The target was a DUF4259 domain-containing protein from Gammaproteobacteria, possibly a single domain of the full chain. Its binding site was a mostly helical surface with a loop alongside, and the binder was a nanobody (VHH).

Target sequence: MAMGTWSFGNFDNDDAADHIAEIGQQLIGQIKEIIANDSKLEPDEPESAIVLCNMEILCCLVDGIKTRDVFLPLGPLPTGDTVKQWKEKYLTIWDSYIDGLAPDKEYKQLRRQIISETFDRFLFLVSYRESA

Starting nanobody: QVQLVESGGGLAKPGGSLRLSCVATGTILKYNIMGWYRQAPGKDRELVAEIWSIGRIHYADSVKGRFTISRDDAKNAVYLQMSDLKSEDTAVYYCNILNFDLTRPSVGVDNYWGQGTRVTVSS

Here is the predicted structure of the unmutated complex.
């Protein structure tokens, strides 16, 4: 491709688009790798936190980085069905293990809500891309 | 099931301002996108601005810096503040809402349109 620059912003060129796509794919790849291993999804394992952090980071990137496109080019995203399967698996394991950590009742309730919303925000993101 | 009522269109001079409003009735889901599209005579409908229920805002390049989209979730309303109007802004403006039902086996998207409000910018 020739120069591939279309405006003055840091993300208004092909090199920047390739870079953000690589970052997006690294974040998604970590989610996939961790979710594939049930023991890493136990609530006291550090990898279970990375799944949630990476989904939130992906959403933040879309919200905060402005490009000429309606949607930030993060590379291939998982399907909506895949994200729903990830959510179901994550919450099933979380539900089965959380009481062994003796959580405060209010913490357990609010934390579960935040986890569910984290998946739903990412599901919203990928579903919009599928409908576009 | 969702009905949209637009208002605020009319005649403006170049450099003038107008404020479009759209109020929705019916069920607006937590995950939604509200937006304004426009269609000038002989042209395709184009996105002007959109605002996501989770805070993301996007503007068409032709209106950046001149138009501001906002929403009021308590009123189920979306607004378009148009400033520094130009003749090329003349169009019928349509309110749009996309409702994303994340509870369905496959995510359902329900698409609703208003009937449009005319904006004319002329000397």
């Amino acid at each position: 491709m020739a120069m591939g620059t279309w405006s003055f912003g840091n993300f208004d060129n092909d090199d920047a688009a390739d870079h953000i796509a690589e970052i997006g794919q690294q974040l998604i790849g970590q989610i996939k790798e961790i979710i594939a291993n049930d023991s890493k999804l136990e609530p006291d394992e550090p990898e279970s936190a990375i799944v949630l952090c990476n989904m939130e980071i992906l959403c933040c990137l879309v919200d905060g980085i402005k490009t000429r496109d309606v949607f930030l080019p993060l590379g291939p995203l998982p399907t909506g069905d895949t994200v729903k399967q990830w959510k179901e698996k994550y919450l099933t394991i979380w539900d089965s293990y959380i009481d062994g950590l003796a959580p405060d009742k209010e913490y357990k309730q609010l934390r579960r809500q935040i986890i569910s919303e984290t998946f739903d925000r990412f599901l919203f993101l990928v579903s919009y891309r599928e409908s576009a | 099931q969702v009905q949209l009522v637009e208002s605020g269109g009319g005649l403006a001079k170049p450099g003038g301002s107008l404020r479009l409003s759209c109020v929705a009735t019916g069920t607006i889901l937590k995950y939604n996108i509200m937006g304004w599209y426009r269609q000038a005579p002989g042209k395709d409908r184009e996105l002007v601005a959109e605002i996501w229920s989770i805070g993301r805002i996007h503007y068409a390049d032709s209106v950046k810096g001149r138009f501001t989209i906002s929403r009021d979730d308590a009123k189920n309303a979306v607004y378009l503040q148009m400033s520094d109007l130009k003749s090329e802004d003349t169009a019928v403006y349509y309110c749009n809402i996309l409702n994303f039902d994340l509870t369905r086996p496959s995510v359902g998207v329900d698409n609703y349109w208003g009937q449009g409000t005319r904006v004319t910018v002329s000397s």

Every complex described here was modelled, so structures and binding outcomes alike are predictions, not measurements. Residues are numbered sequentially along each chain, not by an antibody scheme.

The site centred on a target helix bearing charged E117, D120 and R121, followed by the largely hydrophobic L123, F124, L125, S127 and Y128. Target C59, D63, V70 and K84 lay around it. In the starting nanobody, Y31 and I33 of CDR1, W52 and I54 of CDR2, and F100 of CDR3 gathered around target F124.

## Design 1: R56H + V107I

In CDR2, R56 lay against target V62 and hydrogen-bonded to the V70 backbone, while V107 in CDR3 touched target L123 and S127. With R56H + V107I, the ranking was essentially unchanged, and the starting nanobody remained the current lead. H56 contacted target V62 and hydrogen-bonded to D63, and the longer I107 additionally reached target G80 and K84. Touching more of the target brought no evident net gain.

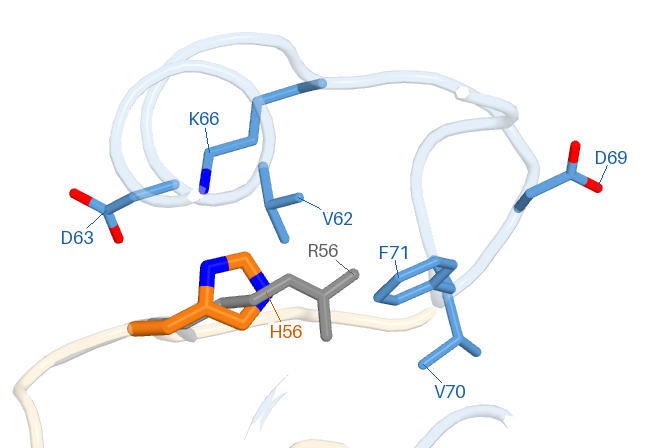
R56H, with the old side chain in gray, the new in orange, and target V62, D63, K66, D69, V70 and F71 in blue. Each close-up shows one of several predicted models, with close polar atoms joined by dashes; only those that persist from model to model count as bonds in the text.

## Design 2: F100L

F100L replaced the CDR3 ring that rested on target F124, S127 and Y128. The design ranked far lower and was dropped. No reliable binding pose emerged, which suggested that hydrophobicity alone was insufficient: leucine lacks the broad, flat face that phenylalanine offers to aromatic neighbours.

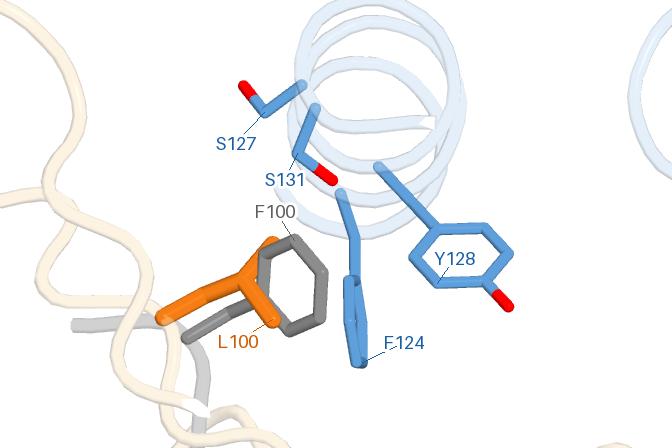
F100L beside target F124, S127, Y128 and S131.

## Design 3: R56Y

R56Y put a tyrosine where arginine had met target V62 and the V70 backbone. This substitution was expected to enhance affinity, and the design became the current lead. Y56 hydrogen-bonded to the backbone of target C59 and leaned against D63. A rigid ring tipped with a hydroxyl probably suited this spot by combining packing with a reach that histidine lacked.

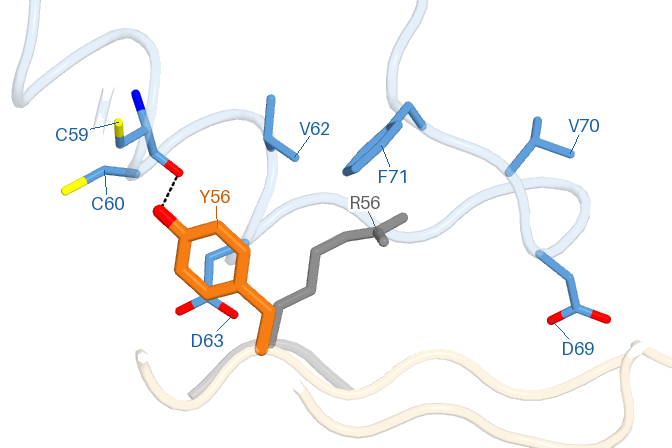
R56Y among target residues including C59, V62, D63 and V70.

## Design 4: I54P + Y56N

I54P + Y56N altered both the isoleucine lying on target R121 and F124 and the tyrosine engaging target C59 and D63. The modelled interface deteriorated sharply, and neither substitution was kept. The nanobody could not be placed with confidence. Proline may have distorted CDR2, and asparagine may have fallen short of target C59, but their effects could not be separated.

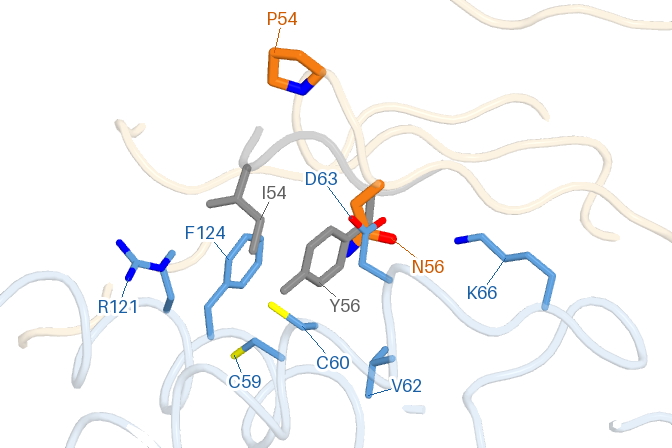
I54P + Y56N laid onto the earlier pose, near target C59, D63, R121 and F124.

## Design 5: P105G

P105G removed a CDR3 proline that only grazed target D81 and K84. The change was computed to be about neutral, so the current lead stood. The G105 backbone formed a hydrogen bond with target K84, a gain perhaps offset by the cost of ordering a more flexible loop.

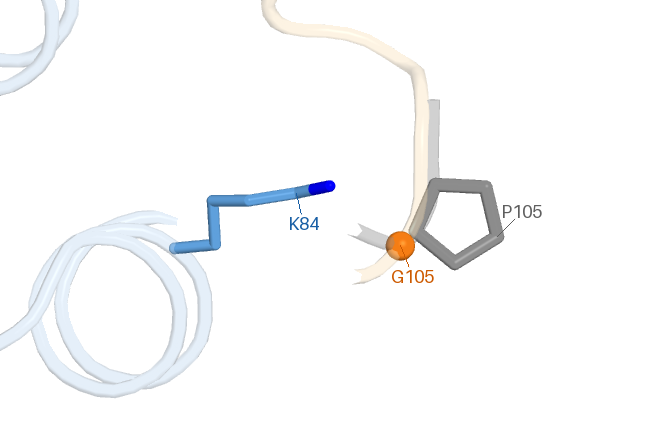
P105G next to target K84.

## Design 6: Y31R

In CDR1, Y31 spanned target D120, R121 and F124, and Y31R exchanged its ring for a flexible, positive side chain. This was computed to be strongly unfavorable and was discarded. There was no dependable pose to inspect. Although the target offered acidic partners nearby, arginine probably sacrificed ring packing and may have been repelled by target R121.

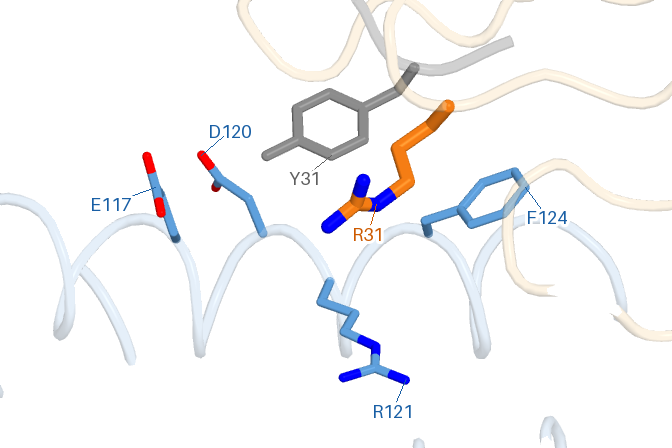
Y31R with target E117, D120, R121 and F124.

## Design 7: I54D

I54D introduced an acid where isoleucine had covered target R121 and F124. The design ranked far below the current lead, and isoleucine stayed. A salt bridge to target R121 was conceivable, but no convincing complex formed. The likely problem was burying a carboxylate, which is costly to strip of water, beside the target's F124 ring.

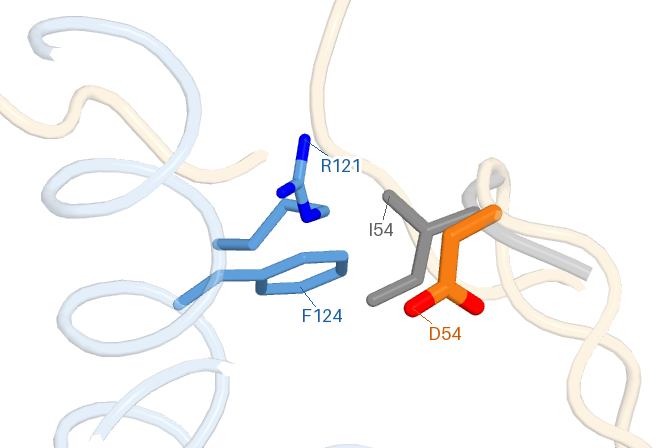
I54D superimposed on the earlier pose, beside target R121 and F124.

## Design 8: Y31W

Y31W enlarged the aromatic side chain lying across target D120, R121 and F124. It was expected to reduce affinity greatly and was not retained. The binding mode became uncertain, possibly because the bulkier indole could not fit the space that tyrosine occupied.

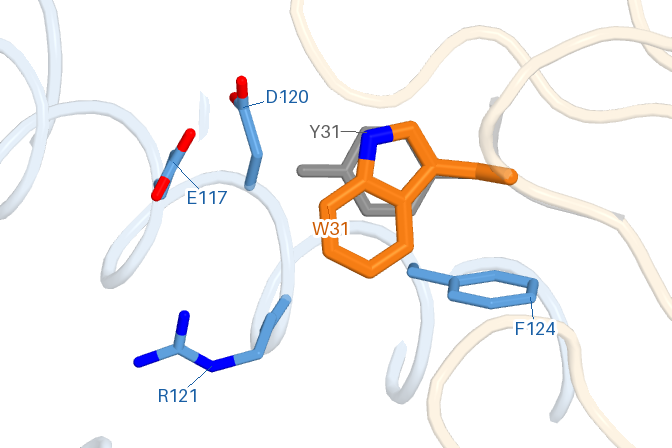
Y31W laid onto the earlier pose, with target E117, D120, R121 and F124.

## Design 9: Y31H

Y31H offered a smaller, more polar ring to the tyrosine's partners, target D120, R121 and F124. The modelled interface deteriorated severely, leaving the current lead in place. No trustworthy pose was found. Histidine may have covered too little of the helix, and aromatic character alone was apparently not enough.

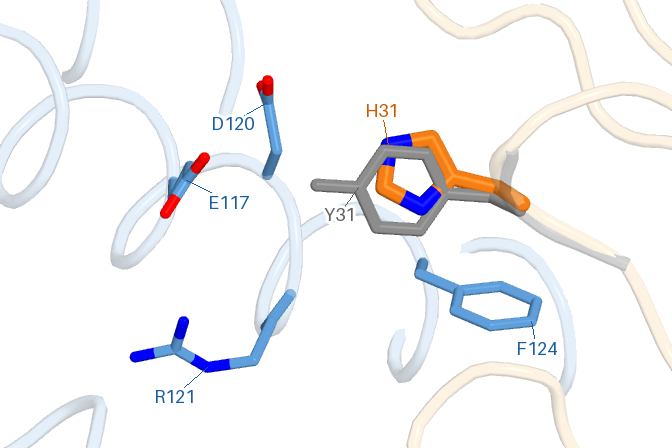
Y31H overlaid on the earlier pose, facing target E117, D120, R121 and F124.

## Design 10: Y31N + Y56R

Y31N + Y56R replaced the tyrosine on target D120, R121 and F124, and restored arginine in place of the one on target C59 and D63. The pair ranked much lower and was set aside. It yielded no credible pose. Reversing design 3 presumably cost something, but the starting nanobody had formed a modelled interface with R56, so suspicion fell mainly on the small, polar N31.

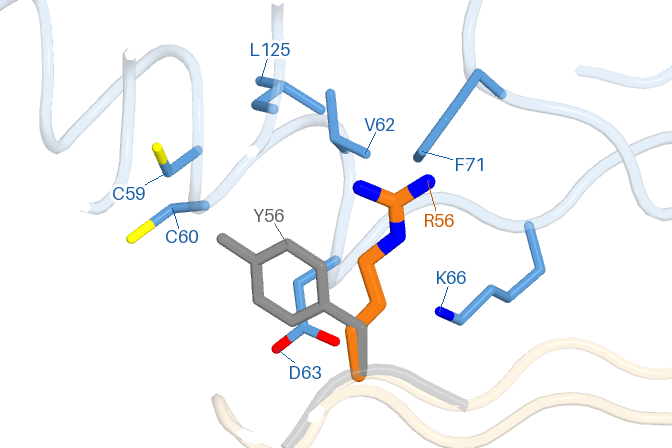
Y56R laid onto the earlier pose, near target C59, V62, D63, K66, F71 and L125.

## Design 11: Y56V + F100I

Y56V + F100I put branched aliphatic residues where Y56 had met target C59 and D63, and F100 had met target F124, S127 and Y128. The combination was computed to be highly unfavorable and went no further. Its placement on the target was unresolved. Valine cannot supply tyrosine's side-chain hydrogen bond, and F100I removed the same ring as F100L, so either could have contributed.

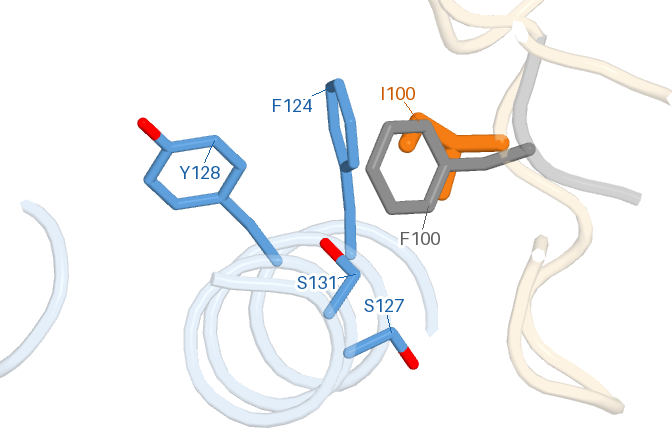
F100I superimposed on the earlier pose, against target F124, S127, Y128 and S131.

## Design 12: I57E

I57E added a negative charge at a CDR2 position that just brushed target K66. Predicted affinity hardly moved, and the substitution was not adopted. E57 likewise only skimmed that lysine, probably remaining too exposed to solvent for the opposite charges to matter much.

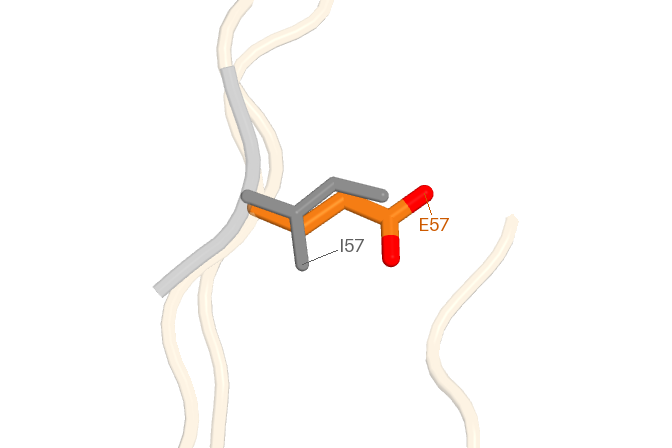
I57E, with no target residue close enough to be drawn.

## Design 13: Y31M

Y31M substituted a flexible hydrophobic chain for the ring contacting target D120, R121 and F124. A large reduction in affinity was expected, so tyrosine was kept. The variant had no well-defined pose. Taken with the other replacements here, this suggested a need for tyrosine's particular size and shape.

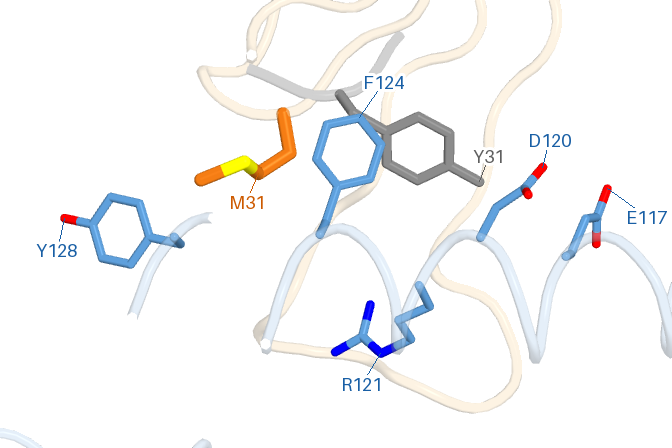
Y31M amid target E117, D120, R121, F124 and Y128.

## Design 14: E50D + P105T

E50D + P105T shortened a CDR2 glutamate in marginal contact with target Y128 and replaced the CDR3 proline that grazed target D81 and K84. The design ranked higher and became the current lead, carrying both substitutions forward. D50 made no consistent target contact, and T105 remained at the fringe of target D81 and K84, so these contacts did not explain the gain. A subtle change in loop shape was possible, but neither substitution could be credited alone.

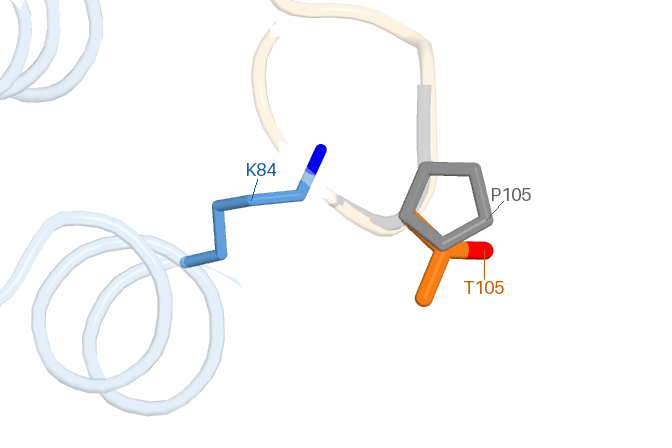
P105T beside target K84.

## Design 15: K30Y

K30Y placed an aromatic ring in CDR1 where lysine had formed a salt bridge with target E117. The substitution was computed to be unfavorable and was rejected. Y30 found no lasting partner on the target, so the design probably lost a useful charge pair without gaining any packing.

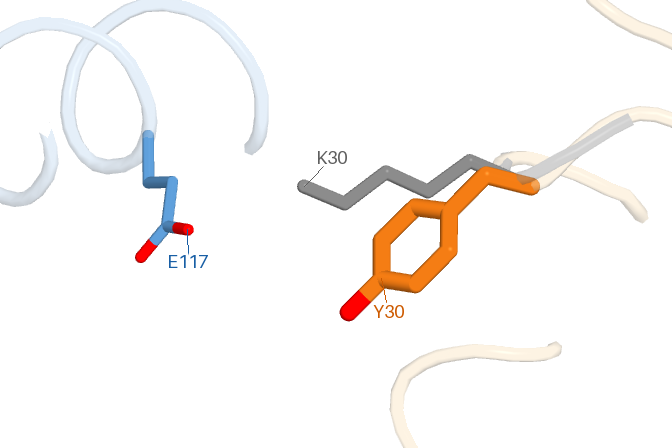
K30Y near target E117.

## The final design

The best design overall was design 14, which carried E50D + R56Y + P105T. It ranked higher than the starting nanobody, and its interface was predicted with confidence.

Final nanobody: QVQLVESGGGLAKPGGSLRLSCVATGTILKYNIMGWYRQAPGKDRELVADIWSIGYIHYADSVKGRFTISRDDAKNAVYLQMSDLKSEDTAVYYCNILNFDLTRTSVGVDNYWGQGTRVTVSS

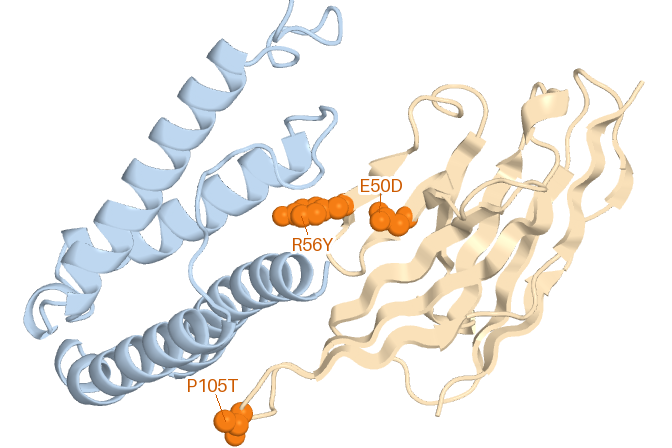
The whole final complex, with the target in pale blue, the nanobody in pale orange, and the side chains changed by E50D + R56Y + P105T as orange spheres.

## What this target wants

The predictions favored a closely fitted aromatic and hydrophobic cluster around target F124 and Y128. On the binder, that meant tyrosine at 31, a nonpolar isoleucine at 54 and a phenylalanine ring at 100. Binder I33, W52, L98 and L102 completed the packing, and the backbones of binder L102 and R104 hydrogen-bonded to target K84, although none of these positions was varied.

Around that core, the models preferred a positive residue at binder position 30 to pair with target E117, and a tyrosine at 56 to reach target C59 and D63. Binder positions 57, 105 and 107 appeared more tolerant, and D50 with T105 was favored as a pair.

The predictions argued against changing the size or character of binder Y31, making position 100 aliphatic, putting an acid at 54, or giving up the salt bridge at 30. Extra contacts at the rim did not by themselves promise higher predicted affinity.